# Mutating an antibody Fv against a DinB family protein

The surface covered by this antibody was a patch of short helical segments and adjoining loops on a DinB family protein from Acidobacteriota. It mixed glutamines and charged side chains with proline, alanine and other nonpolar residues. All structures and binding effects described here were predicted by computation, and none was measured in an experiment.

Target sequence, possibly one domain of the protein: MKLLGTLLLLTCGVQAQTPDLKSASGYPRMVQKQVTAWIDAAADKMPEQQYAFKPDPGSRSFGQILGHIADANYLFCSTVLGETNPSPGIEKTKSAKSDLKTALRDAFTYCNRAYDTLTDAAAGETVKAFGQERNKLGSLWFNASHNLEHYGNLVVYMRIKGLVPPSTDPKPQ

Starting Fv: VH: QVQLVQSGAEVKKPGASVKVSCETSGYTFTDYGISWVRQAPGHGLEWMGWISPDSGDTNYAQKLQGRVTMTTDTSTSTAYMELRSLRSDDTAVYYCARFDYVLSSLDYWGQGTLVTVSS VL: DIQMTQSPSSVSASVGDRVTITCRASQGIVTFLAWFQHKPGKAPKLLIYAASKLQSGVPSRFSGSGSGTDFTLTISSLQPEDFATYYCQQLDDTPNTFGQGTRLEIK

Structure prediction before any mutation:
């Protein structure tokens, strides 16, 4: 640190601000960062009373989709980290806009440890998910893909309500 | 077919409480919200609050925080609004109304309940 | 809280006239706006939802328009039964505030 007195930056415990898009572990990290930002913005834009909206009686409500996203992120990221899932059952227990926005933020922050600390050297290490052994990189890609699947659902819900989705309107907030 | 039937008129003294019931029929109670709206004599409509029967989530007008409680009983498809520490300016007709999440509006209303607060 | 301002406060008109009532929100509410008709001794009646969509069973002489902050209810040919007070309500955020009302009197 003193070697770089006025500069920066930093070493073993400190992650770069820009993900490495040329490594196998860096690319899914960038995808996760983008889609979680879209999900957070979607949760903010939807009015609270529309969290109960379902386009069809057999579908999840907008709020239930957000809880499902949070649960899945905790499940996959706790598995990759080798930890007990710290917050199961969000979809079944949270329904208010403020609670779900907090639960999403907390789940995504938890997942940041898994994505930010995965190295290419560790990417092939196995974890057990859904009764099968899977590599850590694959598990984090599946989680990011699942976030994208459900963000696609949120886009339709928002369009039905006359709202412009975050991915179409990149303006802040 | 869709009906919201409210309890009858009430006369209360200042400091008392009132609990108005709103019995619903003709639809799936937990698929819709319930809002409560009142109108004092000579005044416009005032939104009091909202409850989701499915989750139990509520939002109340800030002026009424700490004095109002909205609840539901899903086994009887009935919503309740309780207003405590009544004052004379709480004299009003109290309405329950169904919040349709697809319409984003209050599509069916109860008949209203007159609550008179006088000493 | 989102404030809803209606104009005019009252209007006198004759049967057959075109009547326009406006409603302004203190911030953007997209199209989360409803219009109600309220007659003494009766519950309010939903006329327009989502700013411009006509509720089932409401006569086609009623129409709504607008988005964002400025909204309009139009009665294209006033009928005797349209004597009432009209309210807008925003449904974008809680509290779901009402406008102060517009009293429509028939000359």
């Amino acid at each position: 640190m003193k070697l770089l007195g006025t500069l920066l930056l930093l070493t073993c415990g400190v992650q770069a601000q820009t993900p490495d898009l040329k490594s196998a572990s860096g690319y899914p990290r960038m995808v996760q960062k983008q889609v979680t930002a879209w999900i957070d913005a979607a949760a903010d834009k939807m009015p609270e009373q529309q969290y109960a909206f379902k386009p069809d009686p057999g579908s999840r409500s907008f709020g239930q989709i957000l809880g499902h996203i949070a649960d899945a992120n905790y499940l996959f990221c706790s598995t990759v980290l080798g930890e007990t899932n710290p917050s199961p059952g969000i979809e079944k227990t949270k329904s208010a806009k403020s609670d779900l926005k907090t639960a999403l933020r907390d789940a995504f922050t938890y997942c940041n440890r898994a994505y930010d600390t995965l190295t290419d050297a560790a990417a092939g290490e196995t974890v057990k998910a859904f009764g099968q052994e899977r590599n850590k990189l694959g598990s984090l890609w599946f989680n990011a893909s699942h976030n994208l699947e459900h963000y696609g659902n949120l886009v339709v819900y928002m369009r039905i309500k006359g709202l412009v989705p975050p991915s179409t309107d990149p303006k802040p907030q | 077919q869709v009906q919201l039937v409210q309890s009858g008129a009430e006369v209360k003294k200042p400091g008392a409480s009132v609990k108005v019931s709103c019995e619903t029929s003709g639809y799936t109670f937990t698929d819709y919200g319930i809002s409560w709206v009142r109108q004092a004599p000579g005044h416009g409509l005032e939104w009091m609050g909202w409850i989701s029967p499915d989750s139990g989530d509520t939002n109340y007008a800030q002026k009424l925080q700490g004095r109002v409680t909205m609840t539901t009983d899903t086994s009887t498809s009935t919503a309740y609004m309780e207003l405590r520490s009544l004052r004379s300016d709480d004299t009003a007709v109290y309405y329950c109304a169904r919040f349709d999440y697809v319409l984003s509006s209050l599509d069916y209303w109860g008949q209203g309940t007159l609550v008179t607060v006088s000493s | 809280d989102i404030q809803m301002t209606q104009s005019p406060s009252s209007v006198s008109a004759s049967v057959g006239d075109r009547v326009t009532i406006t409603c302004r929100a203190s911030q953007g509410i997209v199209t989360f706006l409803a219009w109600f008709q309220h007659k003494p001794g009766k519950a309010p009646k939903l006329l327009i939802y989502a700013a411009s969509k006509l509720q089932s069973g409401v006569p086609s002489r009623f129409s709504g328009s607008g988005s964002g902050t400025d909204f309009t209810l139009t009665i294209s040919s006033l009928q005797p039964e349209d004597f009432a007070t009209y309210y807008c309500q925003q449904l974008d955020d809680t509290p779901n505030t009402f406008g102060q009302g517009t009293r429509l009197e028939i000359k």

Residues are numbered sequentially along each chain, without an antibody numbering scheme. Antibody residues are labelled VH or VL. Each mutant was compared with the parent sequence, meaning the best design up to that point.

## VL T94E

VL Thr94, in CDR-L3, rested against target Gln49 and was changed to glutamate. Predicted affinity fell sharply, and the mutant had no reliable docked position. A longer, negatively charged side chain may have fitted poorly here, especially with target Glu48 nearby.

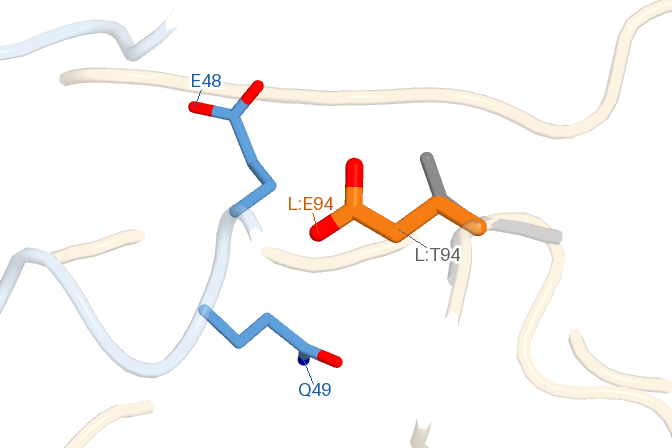
VL T94E beside target Glu48 and Gln49, with the old side chain in gray, the new one in orange and target residues in blue. Each close-up shows one of several predicted models, with close polar atoms joined by dashes; only those that persist from model to model count as bonds in the text.

## VH Y101R/VL F32I

Two aromatic residues were replaced together. VH Tyr101, in CDR-H3, lay against target Gln49 and Ala52 and hydrogen-bonded through its backbone to target Lys161. VL Phe32, in CDR-L1, contacted target Pro47, Gln50 and Leu163.

The calculation strongly disfavored the pair and could not place the antibody with confidence. Losing both rings probably removed much of the packing surface, but the damage could not be assigned to either mutation.

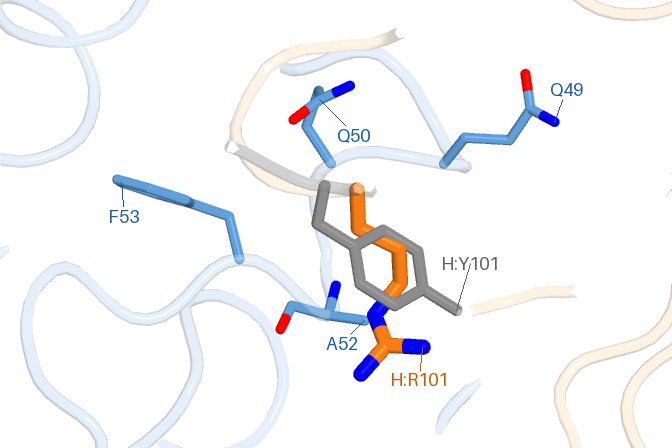
VH Y101R, with the mutant laid onto the earlier design's pose, near target Gln49, Gln50, Ala52 and Phe53.

## VH F99D

This mutation put aspartate in place of VH Phe99, a CDR-H3 residue whose ring pressed on target Gln49. The mutant badly underperformed in silico, and its binding mode was uncertain. Aspartate offers little nonpolar surface and is costly to shield from water, so it was probably a poor substitute for a ring in this pocket.

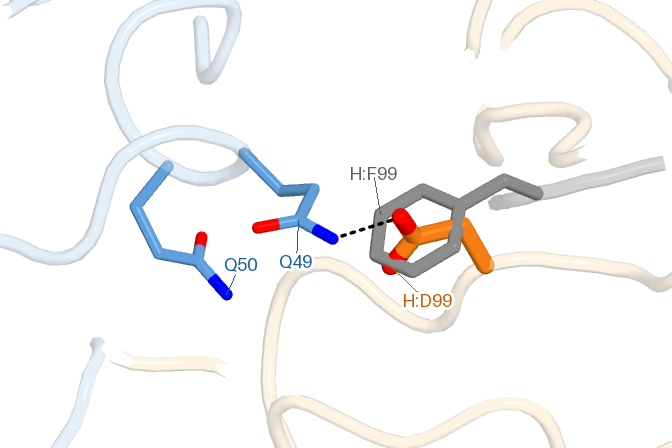
VH F99D near target Gln49 and Gln50.

## VH Y101H/VL F32E

Histidine replaced VH Tyr101, the neighbor of target Gln49, Ala52 and Lys161, while glutamate replaced VL Phe32 over target Pro47, Gln50 and Leu163. The modelled interface deteriorated severely, leaving no dependable pose. A smaller ring in VH and a charge at a packing position in VL were both plausible causes, and this mutant did not separate them.

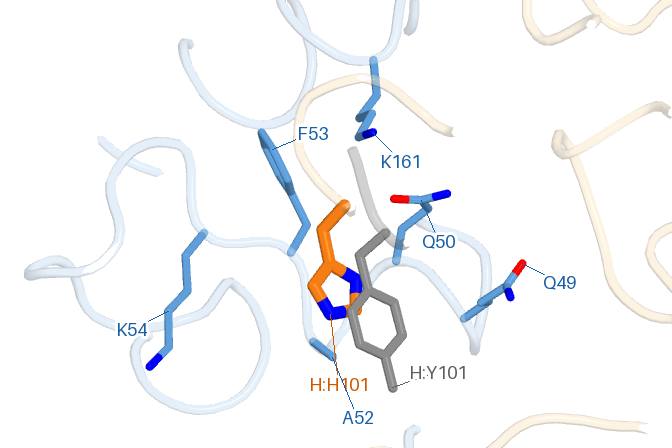
VH Y101H with target Gln49, Gln50, Ala52, Phe53, Lys54 and Lys161.

## VH Y101F

Here VH Tyr101 lost only its hydroxyl group, keeping the ring that had met target Gln49 and Ala52. The change was predicted to diminish binding greatly, and no convincing complex emerged.

The parent's contacts did not explain this, since the hydrogen bond to target Lys161 came from the backbone, which phenylalanine shares. The hydroxyl may have helped shape the loop or suited its polar surroundings.

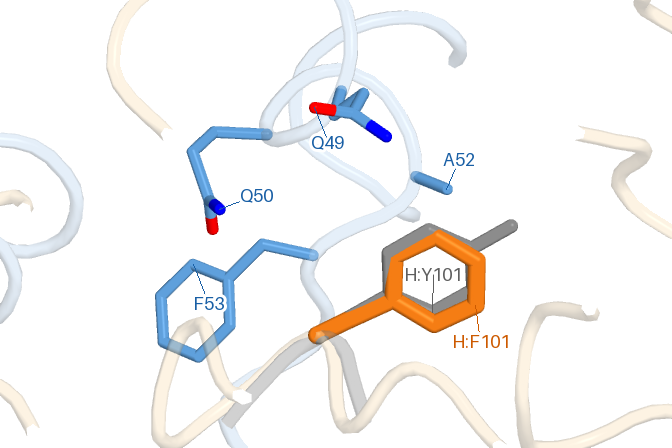
VH Y101F alongside target Gln49, Gln50, Ala52 and Phe53.

## VL N96Q

VL Asn96, in CDR-L3, formed a hydrogen bond with target Gln49. Glutamine kept the amide but added a methylene group. Predicted affinity dropped steeply, and the antibody's placement became unreliable. The hydrogen bond probably depended on the exact reach of the shorter side chain.

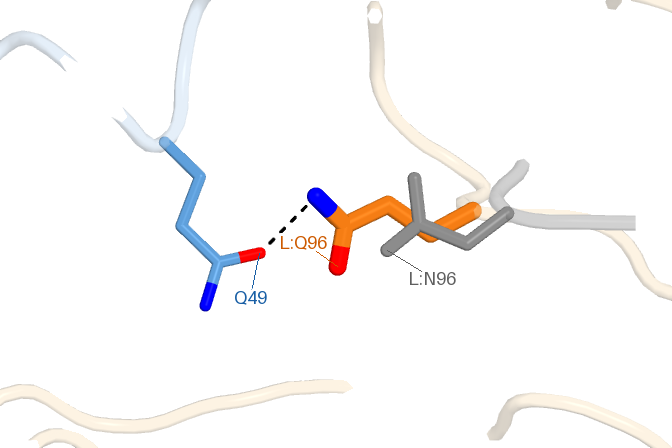
VL N96Q and target Gln49.

## VL D92Y

VL Asp92, also in CDR-L3, only grazed target Pro47 and was mutated to tyrosine. This mutant outperformed the parent in silico and became the new parent sequence.

VL Tyr92 now sat against target Pro47. Aromatic rings stack well on proline, so the likely gain came from turning a marginal contact by a charged group into nonpolar packing.

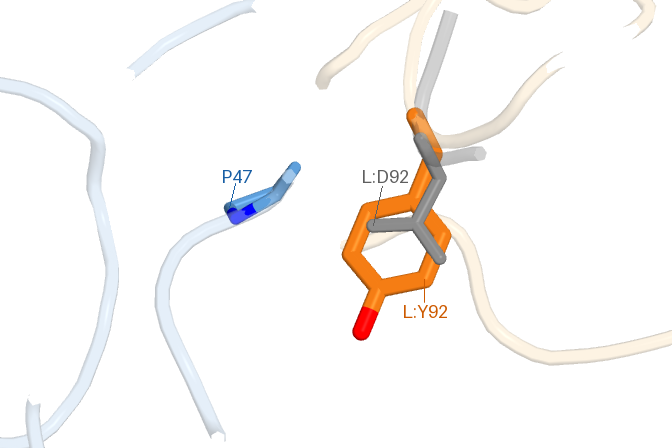
VL D92Y next to target Pro47.

## VL N96R

Arginine was substituted for VL Asn96, the hydrogen-bonding partner of target Gln49. The calculation heavily disfavored it and gave no trustworthy pose. Arginine can donate hydrogen bonds, but like glutamine it was probably too long for the space, and it also brought in a charge.

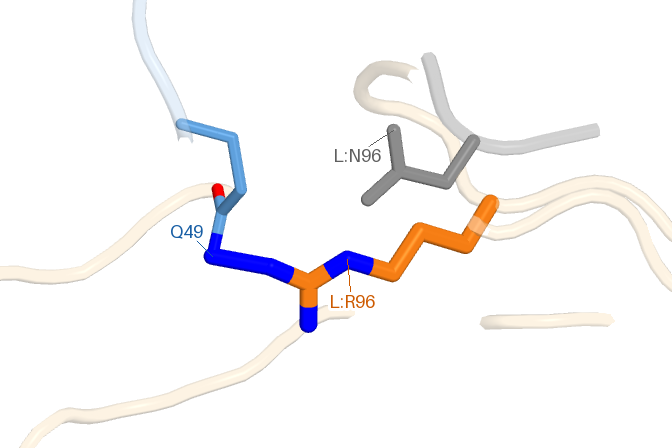
VL N96R facing target Gln49.

## VL V30L

In the current parent, VL Val30 of CDR-L1 lay against target Gly162. It was enlarged to leucine, and predicted affinity fell by a wide margin.

VL Leu30 contacted target Leu163 instead. That swap alone did not account for so large a loss. One possibility is that compact, beta-branched valine fitted closer to the target's loop or held its own CDR in a better shape.

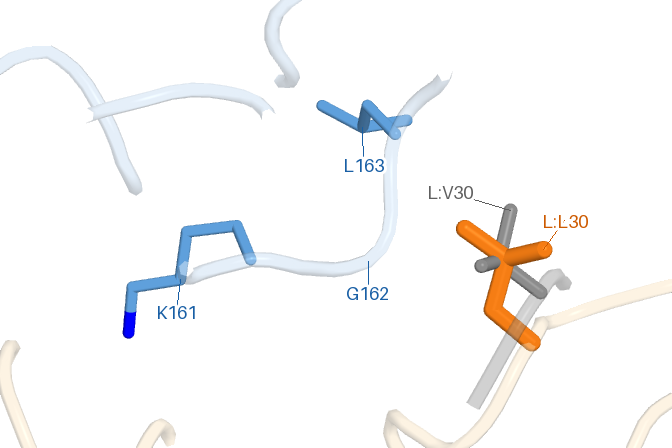
VL V30L by target Lys161, Gly162 and Leu163.

## VH V102T/VL F32I

VH Val102, in CDR-H3, leaned on target Phe53 and made a backbone hydrogen bond to target Lys161. VL Phe32 at this stage covered target Pro47, Gln50 and Lys161. With threonine and isoleucine in their places, the modelled interface deteriorated and the parent was kept.

VH Thr102 retained the backbone bond but lost the packing on Phe53, while VL Ile32 merely brushed Lys161. Both sites had given up nonpolar contact, a likely reason for the decline, though their separate shares were unknown.

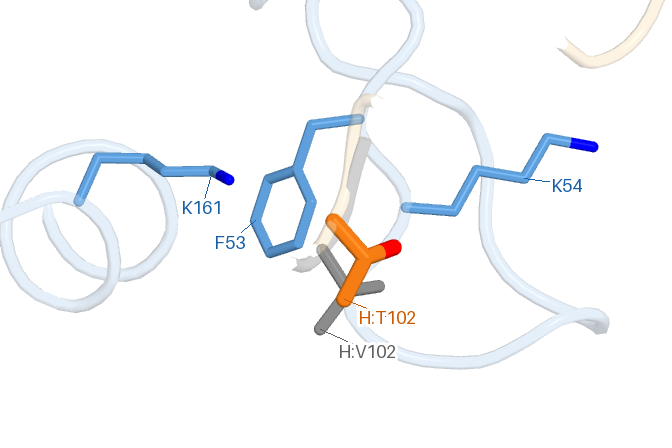
VH V102T near target Phe53, Lys54 and Lys161.

## VH D57N/VL T31R

VH Asp57, in CDR-H2, hydrogen-bonded to target Ser95 and rested on target Ala96. VL Thr31, in CDR-L1, made only a glancing contact with target Lys161. Changing them to asparagine and arginine was predicted to boost binding, and both mutations were carried forward.

VH Asn57 stayed on Ala96 without the bond to Ser95, and VL Arg31 had no persistent target contact, so the contacts did not explain the gain. Removing a negative charge near target Glu48 may have helped, but neither mutation was tested alone.

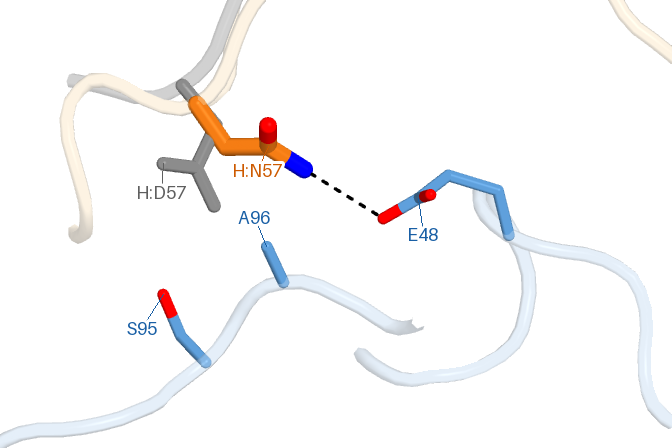
VH D57N among target Glu48, Ser95 and Ala96.

## VH S104G/VL N96I

VH Ser104, in CDR-H3, hydrogen-bonded to target Gln50 and Lys161, and VL Asn96 did so to target Gln49. They became glycine and isoleucine. The double mutant fell far short of its parent in silico and had no well-defined pose. Neither replacement can form side-chain hydrogen bonds, and either loss, or both, could have been responsible.

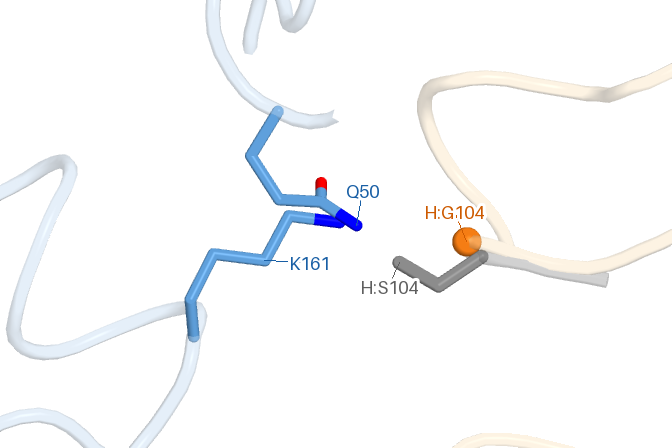
VH S104G with target Gln50 and Lys161.

## VH N57F

VH Asn57, which touched target Ala96, was replaced by phenylalanine. Predicted affinity was essentially unchanged, so the parent sequence kept asparagine.

The ring reached target Glu48 as well as Ala96. This position seemed to accept quite different side chains, and the extra contact brought no evident benefit, perhaps because a nonpolar ring is an indifferent partner for a carboxylate.

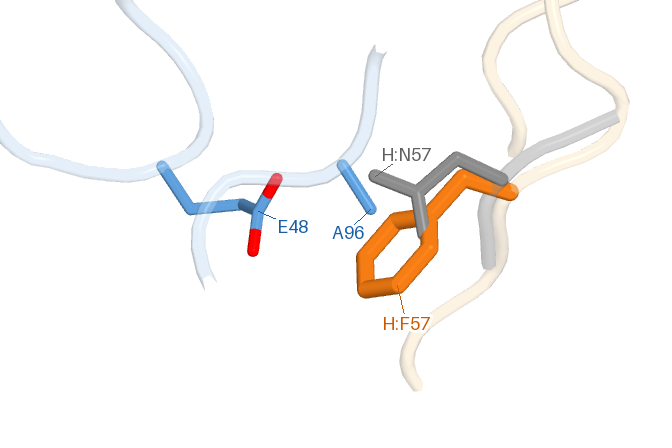
VH N57F between target Glu48 and Ala96.

## VH S52N/N59K

Both mutations lay in CDR-H2, where VH Ser52 had no lasting contact with the target and VH Asn59 just reached target Glu48. The calculation favored the pair, and this mutant replaced the parent.

VH Lys59 lay against Glu48 and formed a salt bridge with it, while VH Asn52 lightly touched target Ala52. The charge pair was the more obvious explanation, although no single mutant confirmed it.

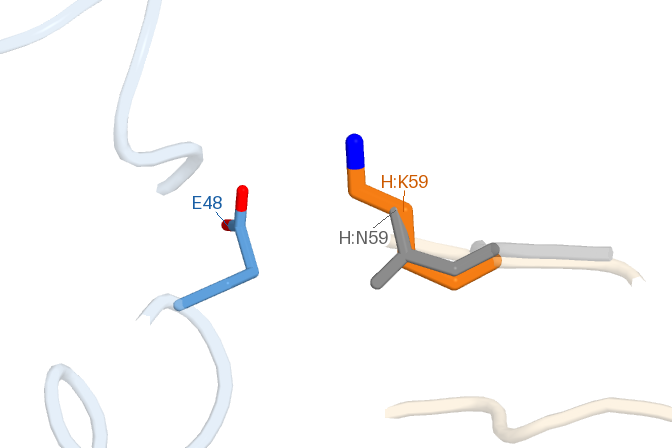
VH N59K and target Glu48.

## The resulting design

The best design overall carried VH S52N/D57N/N59K and VL T31R/D92Y. It far outperformed the starting Fv in silico, and its interface was modelled with confidence. In this complex, VH Asn57 also hydrogen-bonded to target Glu48.

Final Fv: VH: QVQLVQSGAEVKKPGASVKVSCETSGYTFTDYGISWVRQAPGHGLEWMGWINPDSGNTKYAQKLQGRVTMTTDTSTSTAYMELRSLRSDDTAVYYCARFDYVLSSLDYWGQGTLVTVSS VL: DIQMTQSPSSVSASVGDRVTITCRASQGIVRFLAWFQHKPGKAPKLLIYAASKLQSGVPSRFSGSGSGTDFTLTISSLQPEDFATYYCQQLYDTPNTFGQGTRLEIK

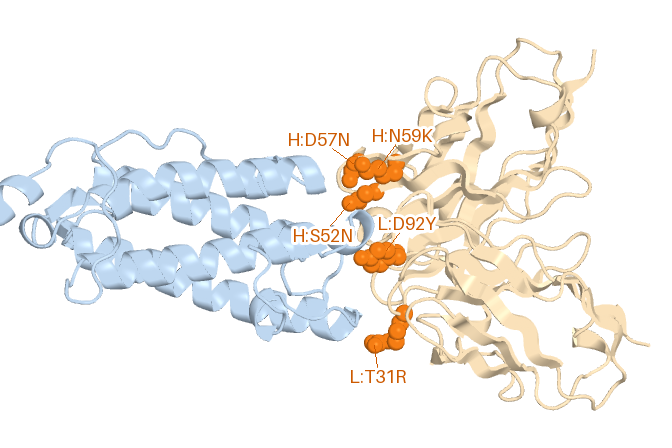
The whole final complex, with the target in pale blue, the antibody in pale orange and side chains that differ from the start as orange spheres.

## What this target wants from a binder

The predictions favored preserving the pocket around target Gln49, formed by VH Trp50, which was never mutated, VH Phe99, VL Thr94 and the short amide of VL Asn96. They disfavored acidic replacements at VH 99 and VL 94, and longer side chains at VL 96. Close by, they preferred tyrosine even to phenylalanine at VH 101, and valine to leucine at VL 30.

Double mutants gave less direct support for keeping nonpolar VH Val102 on target Phe53, aromatic VL Phe32 over target Pro47 and Gln50, and the hydroxyl of VH Ser104 between target Gln50 and Lys161. The CDR-H3 backbone also held Lys161 in the final model.

Predicted gains came from the margins of the site. The calculations favored an aromatic ring at VL 92 against target Pro47 and, with less certain attribution, a lysine at VH 59 and a neutral residue at VH 57 near target Glu48. Overall, they favored leaving the central contacts intact and giving peripheral positions chemistry that matched the target residue opposite.